Refining a minibinder against a bacterial putative nucleotidyltransferase

The binder covered a mixed surface on its target, a putative nucleotidyltransferase from bacteria: exposed nonpolar side chains on helices and strands, bordered by a cluster of aspartates. All structures and binding effects described here came from a prediction model, and none from the laboratory.

Target sequence: MATETAIPGLSAELTSQLREELAKHPAISKAILFGSRAKGNFRPNSDIDLCLIAPELSFNEYLQVADAIDEILFPYSVDLILAHQVENPDVMEHIERVGVVVFQRLPNAG

Starting binder, 73 residues: PSLAELLKDLEGLKNRKGALVARYQEAEAKLAAAGPEEREMRAFLEKIMEDAAKEIMEIMVQKMEVNRKIAAQ

Predicted starting complex, target first:
């Protein structure tokens, strides 16, 4: 069981539904919340900014995940970044520095 | 730039992303229908998909940058 931070401004039920969707995709090891919600300076209609750590996730699967998350969180706007598709390392350094892990698949010892 | 201008920029990026997703999905459907001997067509479609995926991720990074400016307001 991973210790995961709630998403500011989202109900526990919506947060749980989001985590359940991410868990359906074994290639997703971690999701990092960044942006204004992670910093606490968000507006009620601020985007939910998520970065997926999922080096084996295909781009087609990424699009499917993005669509499913949009449906779960409607009318919230969700921006989903796929970490291994980001070419600028400064962008990933920023996300990792300011981000908060909201989903993490526990590695198994075996 | 004003908050209204930044929100307009986000809407423009959303529209561009939607067009690229449609382009990616159309190319993927055509690739699935292409026969194995259609090597040049398959390579062309794969290139379209690869380029669209890169552009979509660039848009997501641009949205991140616009959202940072909005939060600084």
């Amino acid at each position: 069981m991973a210790t995961e931070t709630a998403i500011p401004g989202l109900s526990a039920e919506l947060t749980s539904q989001l985590r359940e969707e991410l868990a359906k995709h074994p290639a997703i090891s971690k999701a990092i919340l960044f942006g204004s919600r992670a910093k606490g300076n968000f507006r009620p209609n601020s985007d939910i900014d998520l970065c997926l750590i999922a080096p084996e996730l295909s781009f087609n699967e990424y699009l499917q995940v993005a669509d499913a998350i949009d449906e779960i969180l409607f009318p919230y706007s969700v921006d989903l970044i796929l970490a291994h598709q980001v070419e600028n390392p400064d962008v990933m350094e920023h996300i990792e520095r300011v981000g908060v892990v909201v989903f993490q698949r526990l590695p198994n010892a075996g | 730039p004003s908050l209204a201008e930044l929100l307009k920029d986000l809407e423009g990026l959303k529209n561009r992303k939607g067009a690229l997703v449609a382009r990616y999905q159309e190319a993927e459907a055509k690739l699935a229908a292409a026969g194995p001997e259609e090597r040049e067509m398959r390579a062309f479609l794969e290139k379209i998909m690869e380029d669209a995926a890169k552009e979509i991720m660039e848009i997501m990074v641009q949205k991140m940058e616009v959202n940072r400016k909005i939060a600084a307001q």

At the outset, the binder's first helix laid Val21 and Tyr24 against target Leu63, with Tyr24 also touching target Phe59. Its second helix ran from Phe59, across the strand carrying target Asp79 to Leu82, to target Phe34 and Asp47. Each round changed the binder and compared the result with the parent sequence, the best design up to that point.

Round 1. With M57Q+K63R+I70M in place, predicted binding fell sharply, and the model could not place the binder reliably. All the changes lay in the second helix, where Met57 had nestled among target Tyr62, Ile81, Leu82 and Gln85, Lys63 had paired with target Asp79, and Ile70 had made a backbone hydrogen bond with target Arg43. A polar glutamine may have suited the largely nonpolar site of Met57 poorly, but the effects could not be separated. The starting design was kept.

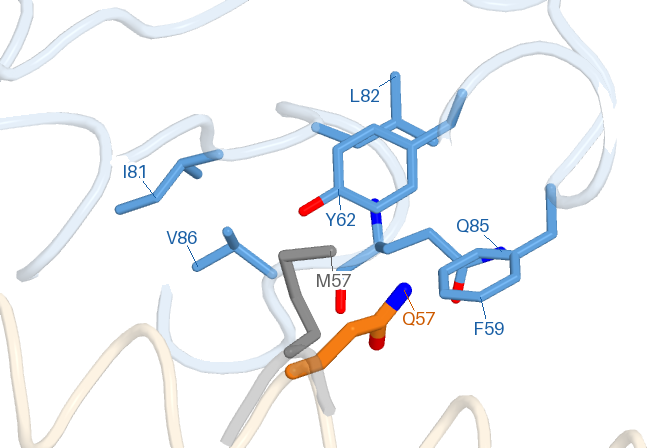
M57Q near target Tyr62, Ile81, Leu82 and Gln85, with the variant laid onto the earlier pose; the old side chain is gray, the new one orange and target residues blue. Only one of the repeated predictions is pictured each time, with dashes for its possible hydrogen bonds; the text follows the consensus of the predictions, so the two can differ.

Round 2. Swapped into the parent sequence alone, K63R boosted predicted binding. Lysine had formed a salt bridge with target Asp79. Arginine kept it, rested against that residue and also paired with target Asp47. Its broad guanidinium group probably spanned neighboring carboxylates better than lysine's compact amine. K63R was carried forward.

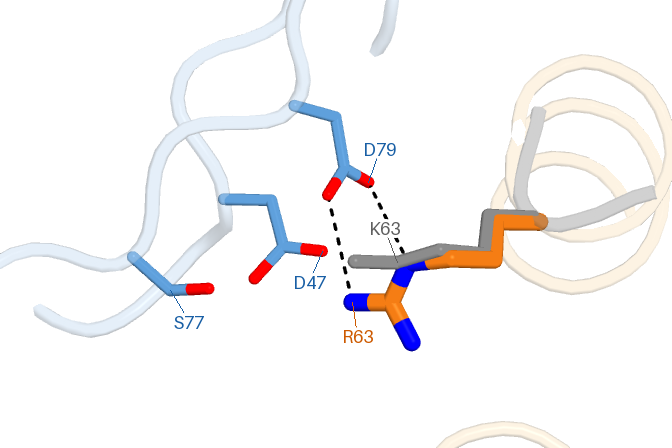
K63R beside target Asp47, Ser77 and Asp79.

Round 3. By the model's reckoning, the Y24W variant was a weaker binder than the parent sequence. Tryptophan retained the first helix's contacts with target Phe59 and Leu63 and added target Asn60, but binder Glu28 lost its hydrogen bond to Asn60. The larger ring may have crowded that polar pairing. Tyr24 stayed.

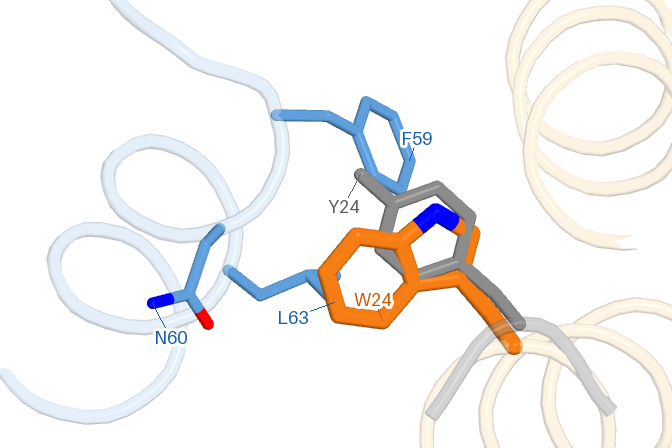
Y24W with target Phe59, Asn60 and Leu63.

Round 4. The K54Q+I56V variant probably bound much less strongly. In the second helix, glutamine gave up the salt bridge from Lys54 to target Glu87, while the smaller valine still reached target Phe59. Farther along, binder Met57 lost target Ile81 and binder Arg63 lost its bridge to target Asp47, suggesting that the helix sat less snugly overall. Neither change was kept.

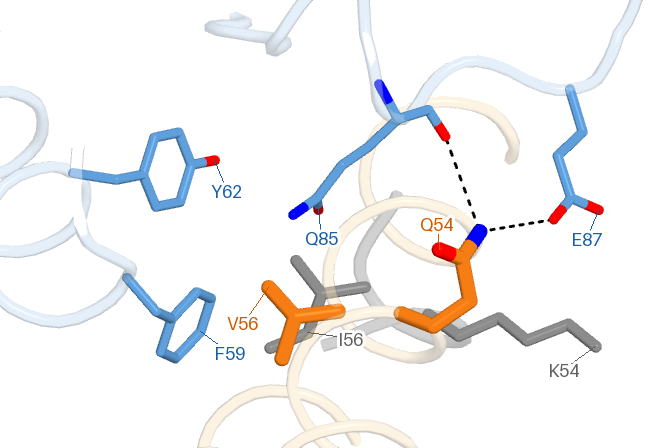
I56V and K54Q with target Phe59, Tyr62, Gln85 and Glu87.

Round 5. For Y24F+M57F+R68L, the model's output was impaired binding. Phe24 kept the tyrosine's contacts and added target Asn60. Phe57 gained target Phe59 but lost Ile81, and Leu68 met target Phe34, whereas arginine had only brushed target His94. Binder Met64 and Asn67 also gained contacts, so a richer contact map did not guarantee a better prediction. No single change could be blamed, and the parent sequence stood.

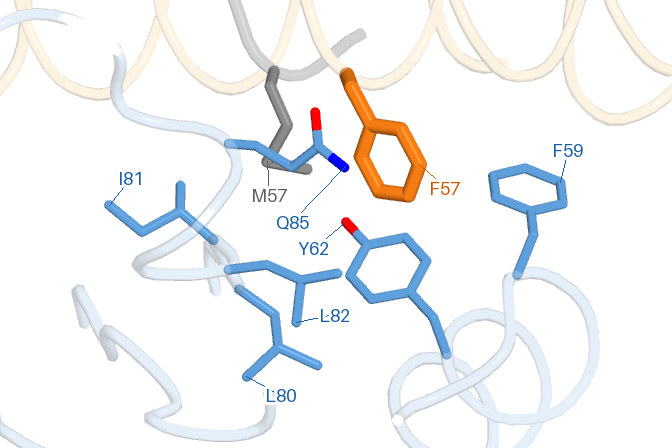
M57F among target Phe59, Tyr62, Leu80, Ile81, Leu82 and Gln85.

Round 6. With N67H in place, modelled binding dropped steeply. Histidine, in the second helix facing the aspartate cluster, kept the asparagine's hydrogen bond to target Asp47 and also leaned against that residue. These contacts did not explain the drop, although a rigid, mostly uncharged ring might fit awkwardly among carboxylates. The change was discarded.

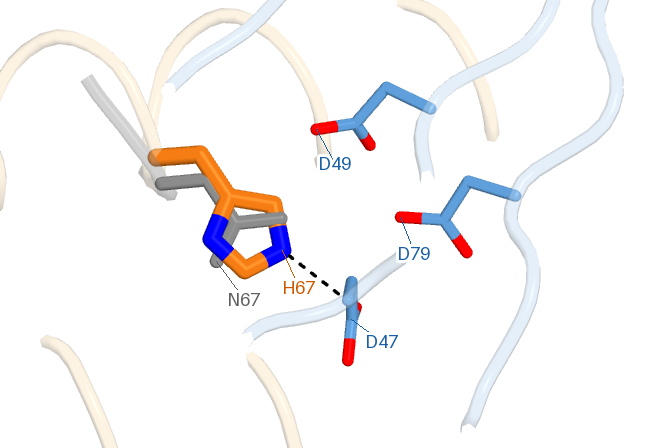
N67H facing target Asp47, Asp49 and Asp79.

Round 7. Introduced into the parent sequence, V61T+R63Q greatly impaired predicted binding. Threonine traded valine's nonpolar contact with target Val91 for a hydrogen bond to the backbone of target Gln85. Gln63 hydrogen-bonded to target Asp79 and touched Ile81, but could not replace arginine's salt bridges. The binder shifted, bringing its Lys14 to the aspartates and drawing Met57 off target Tyr62 and Ile81. Either change could have dislodged it, and both were dropped.

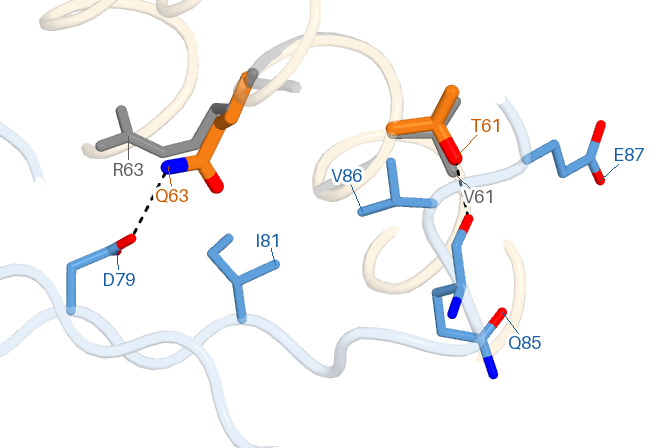
R63Q and V61T with target Asp79, Ile81 and Gln85 to Glu87, the old binder laid onto the new pose.

Round 8. As the model saw it, the I56S variant was a far weaker binder than the parent sequence, with no dependable docking arrangement. Ile56 had rested against target Phe59. Small, polar serine would cover little of that aromatic ring and might also weaken the binder's own core. Isoleucine remained.

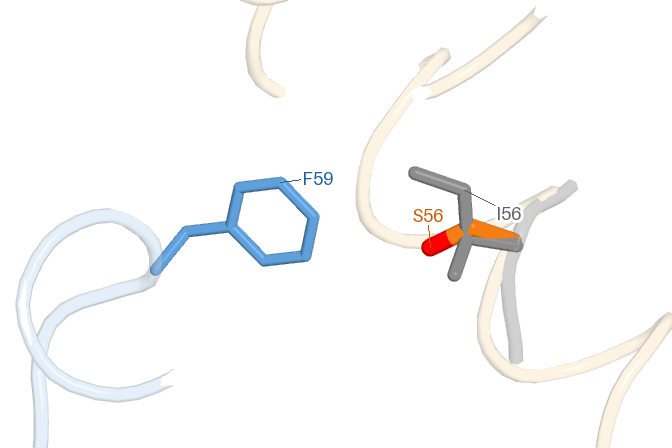
I56S next to target Phe59.

Round 9. The M64S+R68D variant was expected to bind much less strongly. Met64 had filled the space between target Phe34, Val91 and Ile95; serine kept only Phe34 of these and hydrogen-bonded to target Asp49. Asp68 found the backbone of target Ser36 and a salt bridge with Lys39, but brought negative charge close to target Asp49. Lost nonpolar burial and charge repulsion were both plausible costs. The pair was set aside.

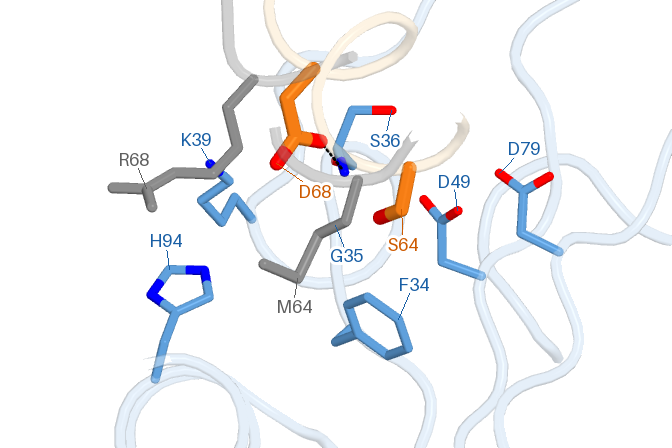
M64S and R68D with target Phe34, Ser36, Lys39, Asp49, Asp79 and His94.

Round 10. The model's verdict on N67Q was severely impaired binding, and it settled on no convincing complex. Asn67 had hydrogen-bonded to target Asp47. Glutamine carries the same amide one carbon farther out, which may have spoiled the geometry without supplying any compensating charge. The parent sequence was unchanged.

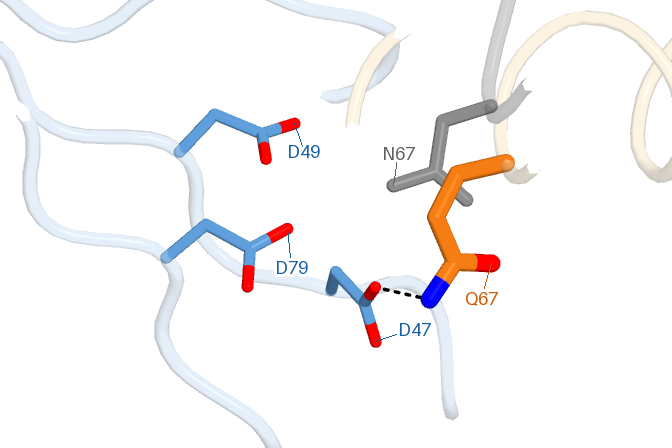
N67Q near target Asp47, Asp49 and Asp79.

Round 11. With E28D+K54R+M60L in place, predicted binding rose. Leu60, in the second helix, kept methionine's contact with target Asp79 and added Ile81, while binder Met57 gained target Phe59. The shorter Asp28 only grazed target Asn60 in this model, and Arg54 lay against target Glu87 without lysine's salt bridge. Closer nonpolar packing may have outweighed the looser polar contacts, though no change was tested alone. All three were carried forward.

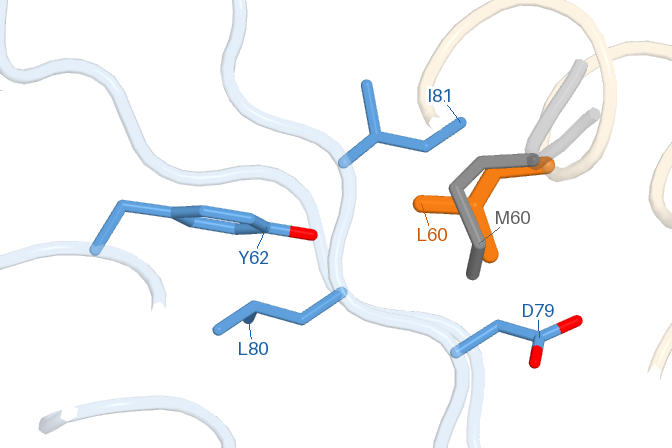
M60L with target Tyr62, Asp79, Leu80 and Ile81.

Round 12. Added to the new parent sequence, Q25K+N67K strengthened predicted binding. Where binder Asn67 had offered a hydrogen bond to target Asp47, lysine formed salt bridges with target Asp47, Asp49 and Asp79. Its flexible, positive side chain plausibly supplied what histidine and glutamine had lacked. In the first helix, Gln25 had hardly reached target Leu63, but Lys25 paired with target Asp67, and binder Tyr24 gained a hydrogen bond to target Asn60. The gain belonged to the pair, and both were kept.

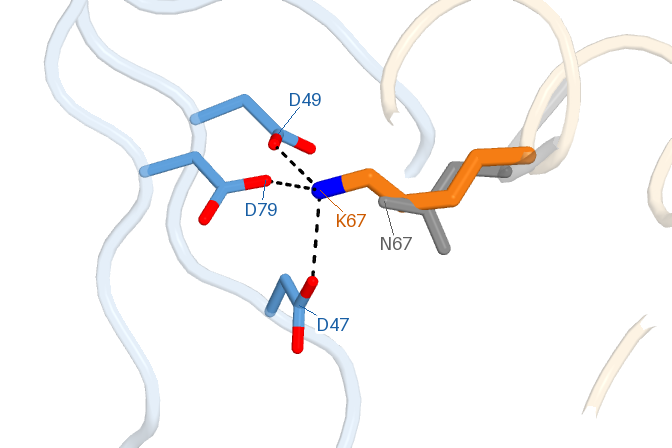
N67K facing target Asp47, Asp49 and Asp79.

Round 13. In the model's estimation, the D28E+R63M+K67M variant was a much weaker binder, and its position on the target was uncertain. Asp28, by now modelled with a hydrogen bond to target Asn60, reverted to a residue that earlier parents had tolerated. The likelier cause was therefore the methionines, which removed the positive charges pairing with target Asp47, Asp49 and Asp79. None of the changes was retained.

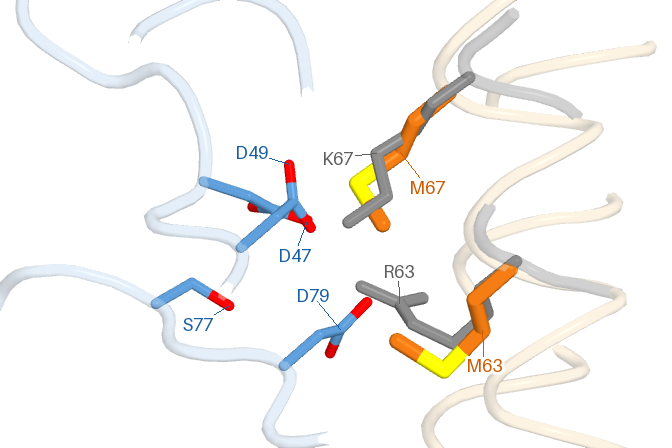
K67M and R63M near target Asp47, Asp49, Ser77 and Asp79, with the variant laid onto the earlier pose.

Round 14. The M57L variant probably bound far less strongly. Leucine held on to target Phe59 and Gln85 but lost Tyr62, Ile81 and Leu82. Binder Val61 also left target Val91, and binder Asp28 lost its hydrogen bond. Since the variants with glutamine or phenylalanine here had also fared worse, the site seemed to favor methionine's long, unbranched, nonpolar shape. Met57 stayed.

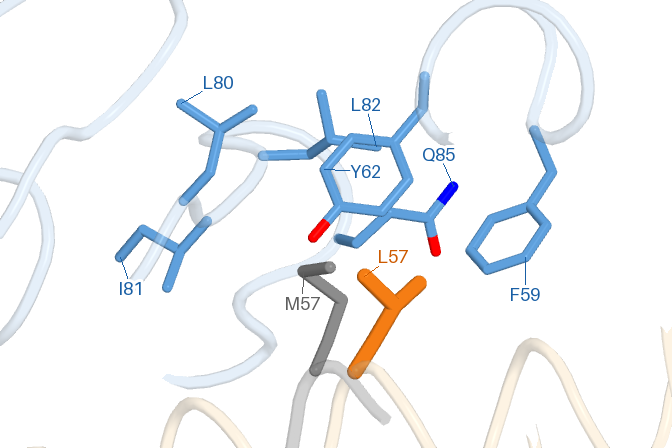
M57L among target Phe59, Tyr62, Leu80, Ile81, Leu82 and Gln85.

Round 15. For D28Q+E58T+R63L, the model returned heavily impaired binding. Gln28 preserved the hydrogen bond to target Asn60, and Thr58 removed a negative charge near target Glu87 without making a lasting contact of its own. Leucine at binder position 63, however, gave up the salt bridges to target Asp47 and Asp79. That was the most likely cost, and binder Lys14 pairing with Asp47 did not make up for it. The parent sequence stood.

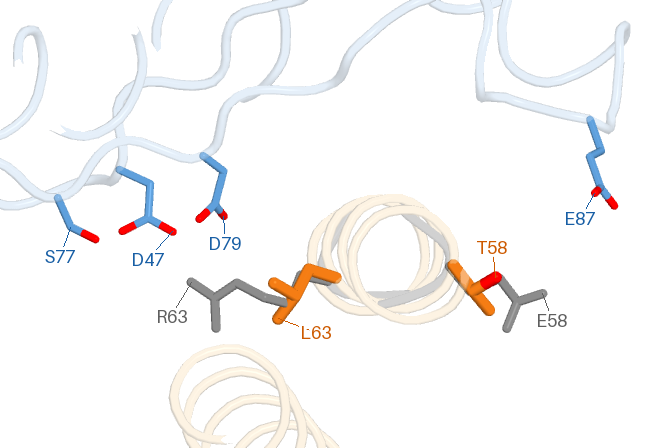
R63L and E58T with target Asp47, Ser77, Asp79 and Glu87.

Round 16. With R68L alone in place, computed binding fell. Leucine touched target His94, as arginine had in this parent, so the local contacts did not explain the result. Elsewhere, binder Val61 and Glu65 gained target Asn88, while Asp28 lost its hydrogen bond to target Asn60 and Met57 lost target Ile81. Removing a positive charge near an acidic surface may have subtly reseated the binder. Arg68 was kept.

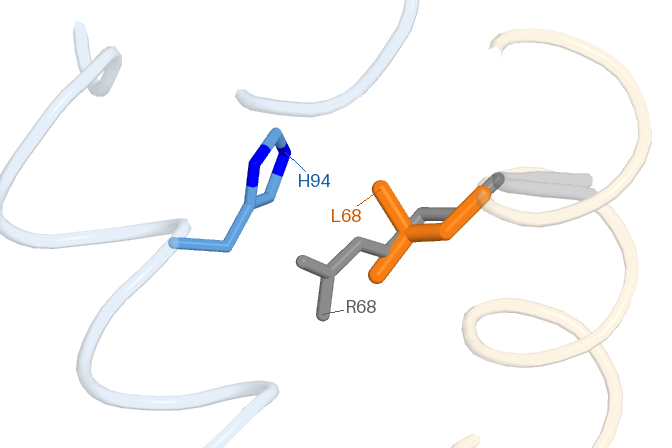
R68L beside target His94.

Round 17. Swapped into the parent sequence, V21I+K25L+R54E left predicted binding about the same. Ile21 touched target Leu63 as valine had. Leu25 gave up the salt bridge to target Asp67, Glu54 set a like charge near target Glu87, and binder Arg68 lost target His94. Unless opposing effects cancelled, these outer positions were forgiving, which hinted that Lys67 had mattered more than Lys25 in round 12. The parent sequence was retained.

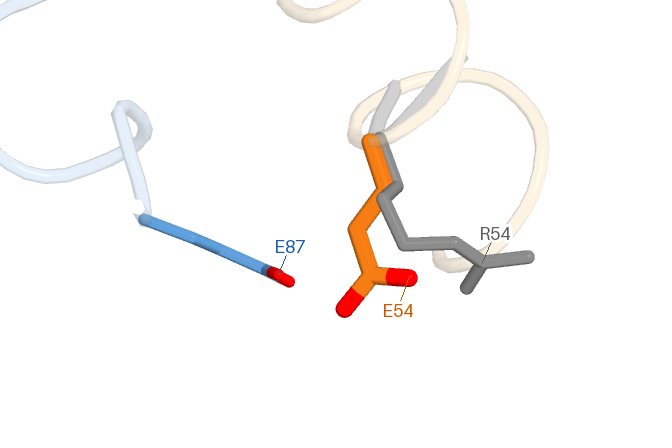
R54E beside target Glu87.

The best design overall came from round 12. It carried Q25K+E28D+K54R+M60L+K63R+N67K and was predicted to bind far better than the starting design, with a confidently modelled interface.

Final binder: PSLAELLKDLEGLKNRKGALVARYKEADAKLAAAGPEEREMRAFLEKIMEDAAREIMEILVQRMEVKRKIAAQ

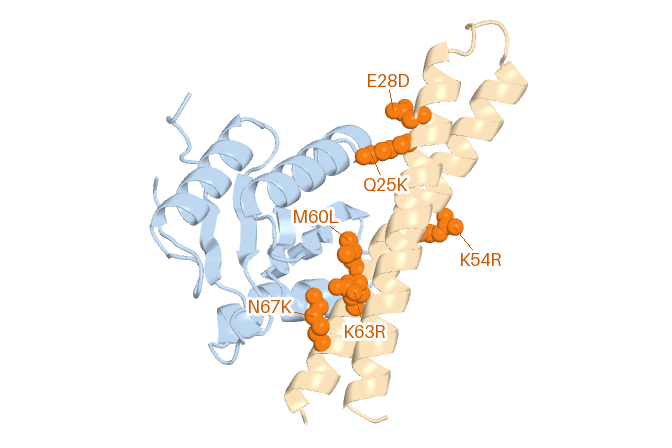
The whole final complex, with the target pale blue, the binder pale orange and side chains that differ from the start as orange spheres.

Against this target, the predictions favored long, positive side chains facing Asp47, Asp49 and Asp79: arginine at binder position 63 and lysine at 67, with arginine also preferred at 68, beside target His94. They also favored a close-fitting nonpolar face on the second helix. That meant Ile56 against target Phe59, Met57 among target Tyr62, Ile81 and Leu82, Leu60 at target Ile81, Val61 at target Val91, and Met64 between target Phe34, Val91 and Ile95, although positions 60, 61 and 64 were only ever changed alongside others. On the first helix, tyrosine at 24 suited target Phe59, Asn60 and Leu63, helped by a hydrogen-bonding side chain at 28, while positions 21 and 25, like 54 on the second helix, appeared more tolerant.

The predictions argued against removing positive charge or adding negative charge near the aspartates, putting small or polar residues on the nonpolar face, enlarging Tyr24, and replacing Met57, even with another hydrophobic residue.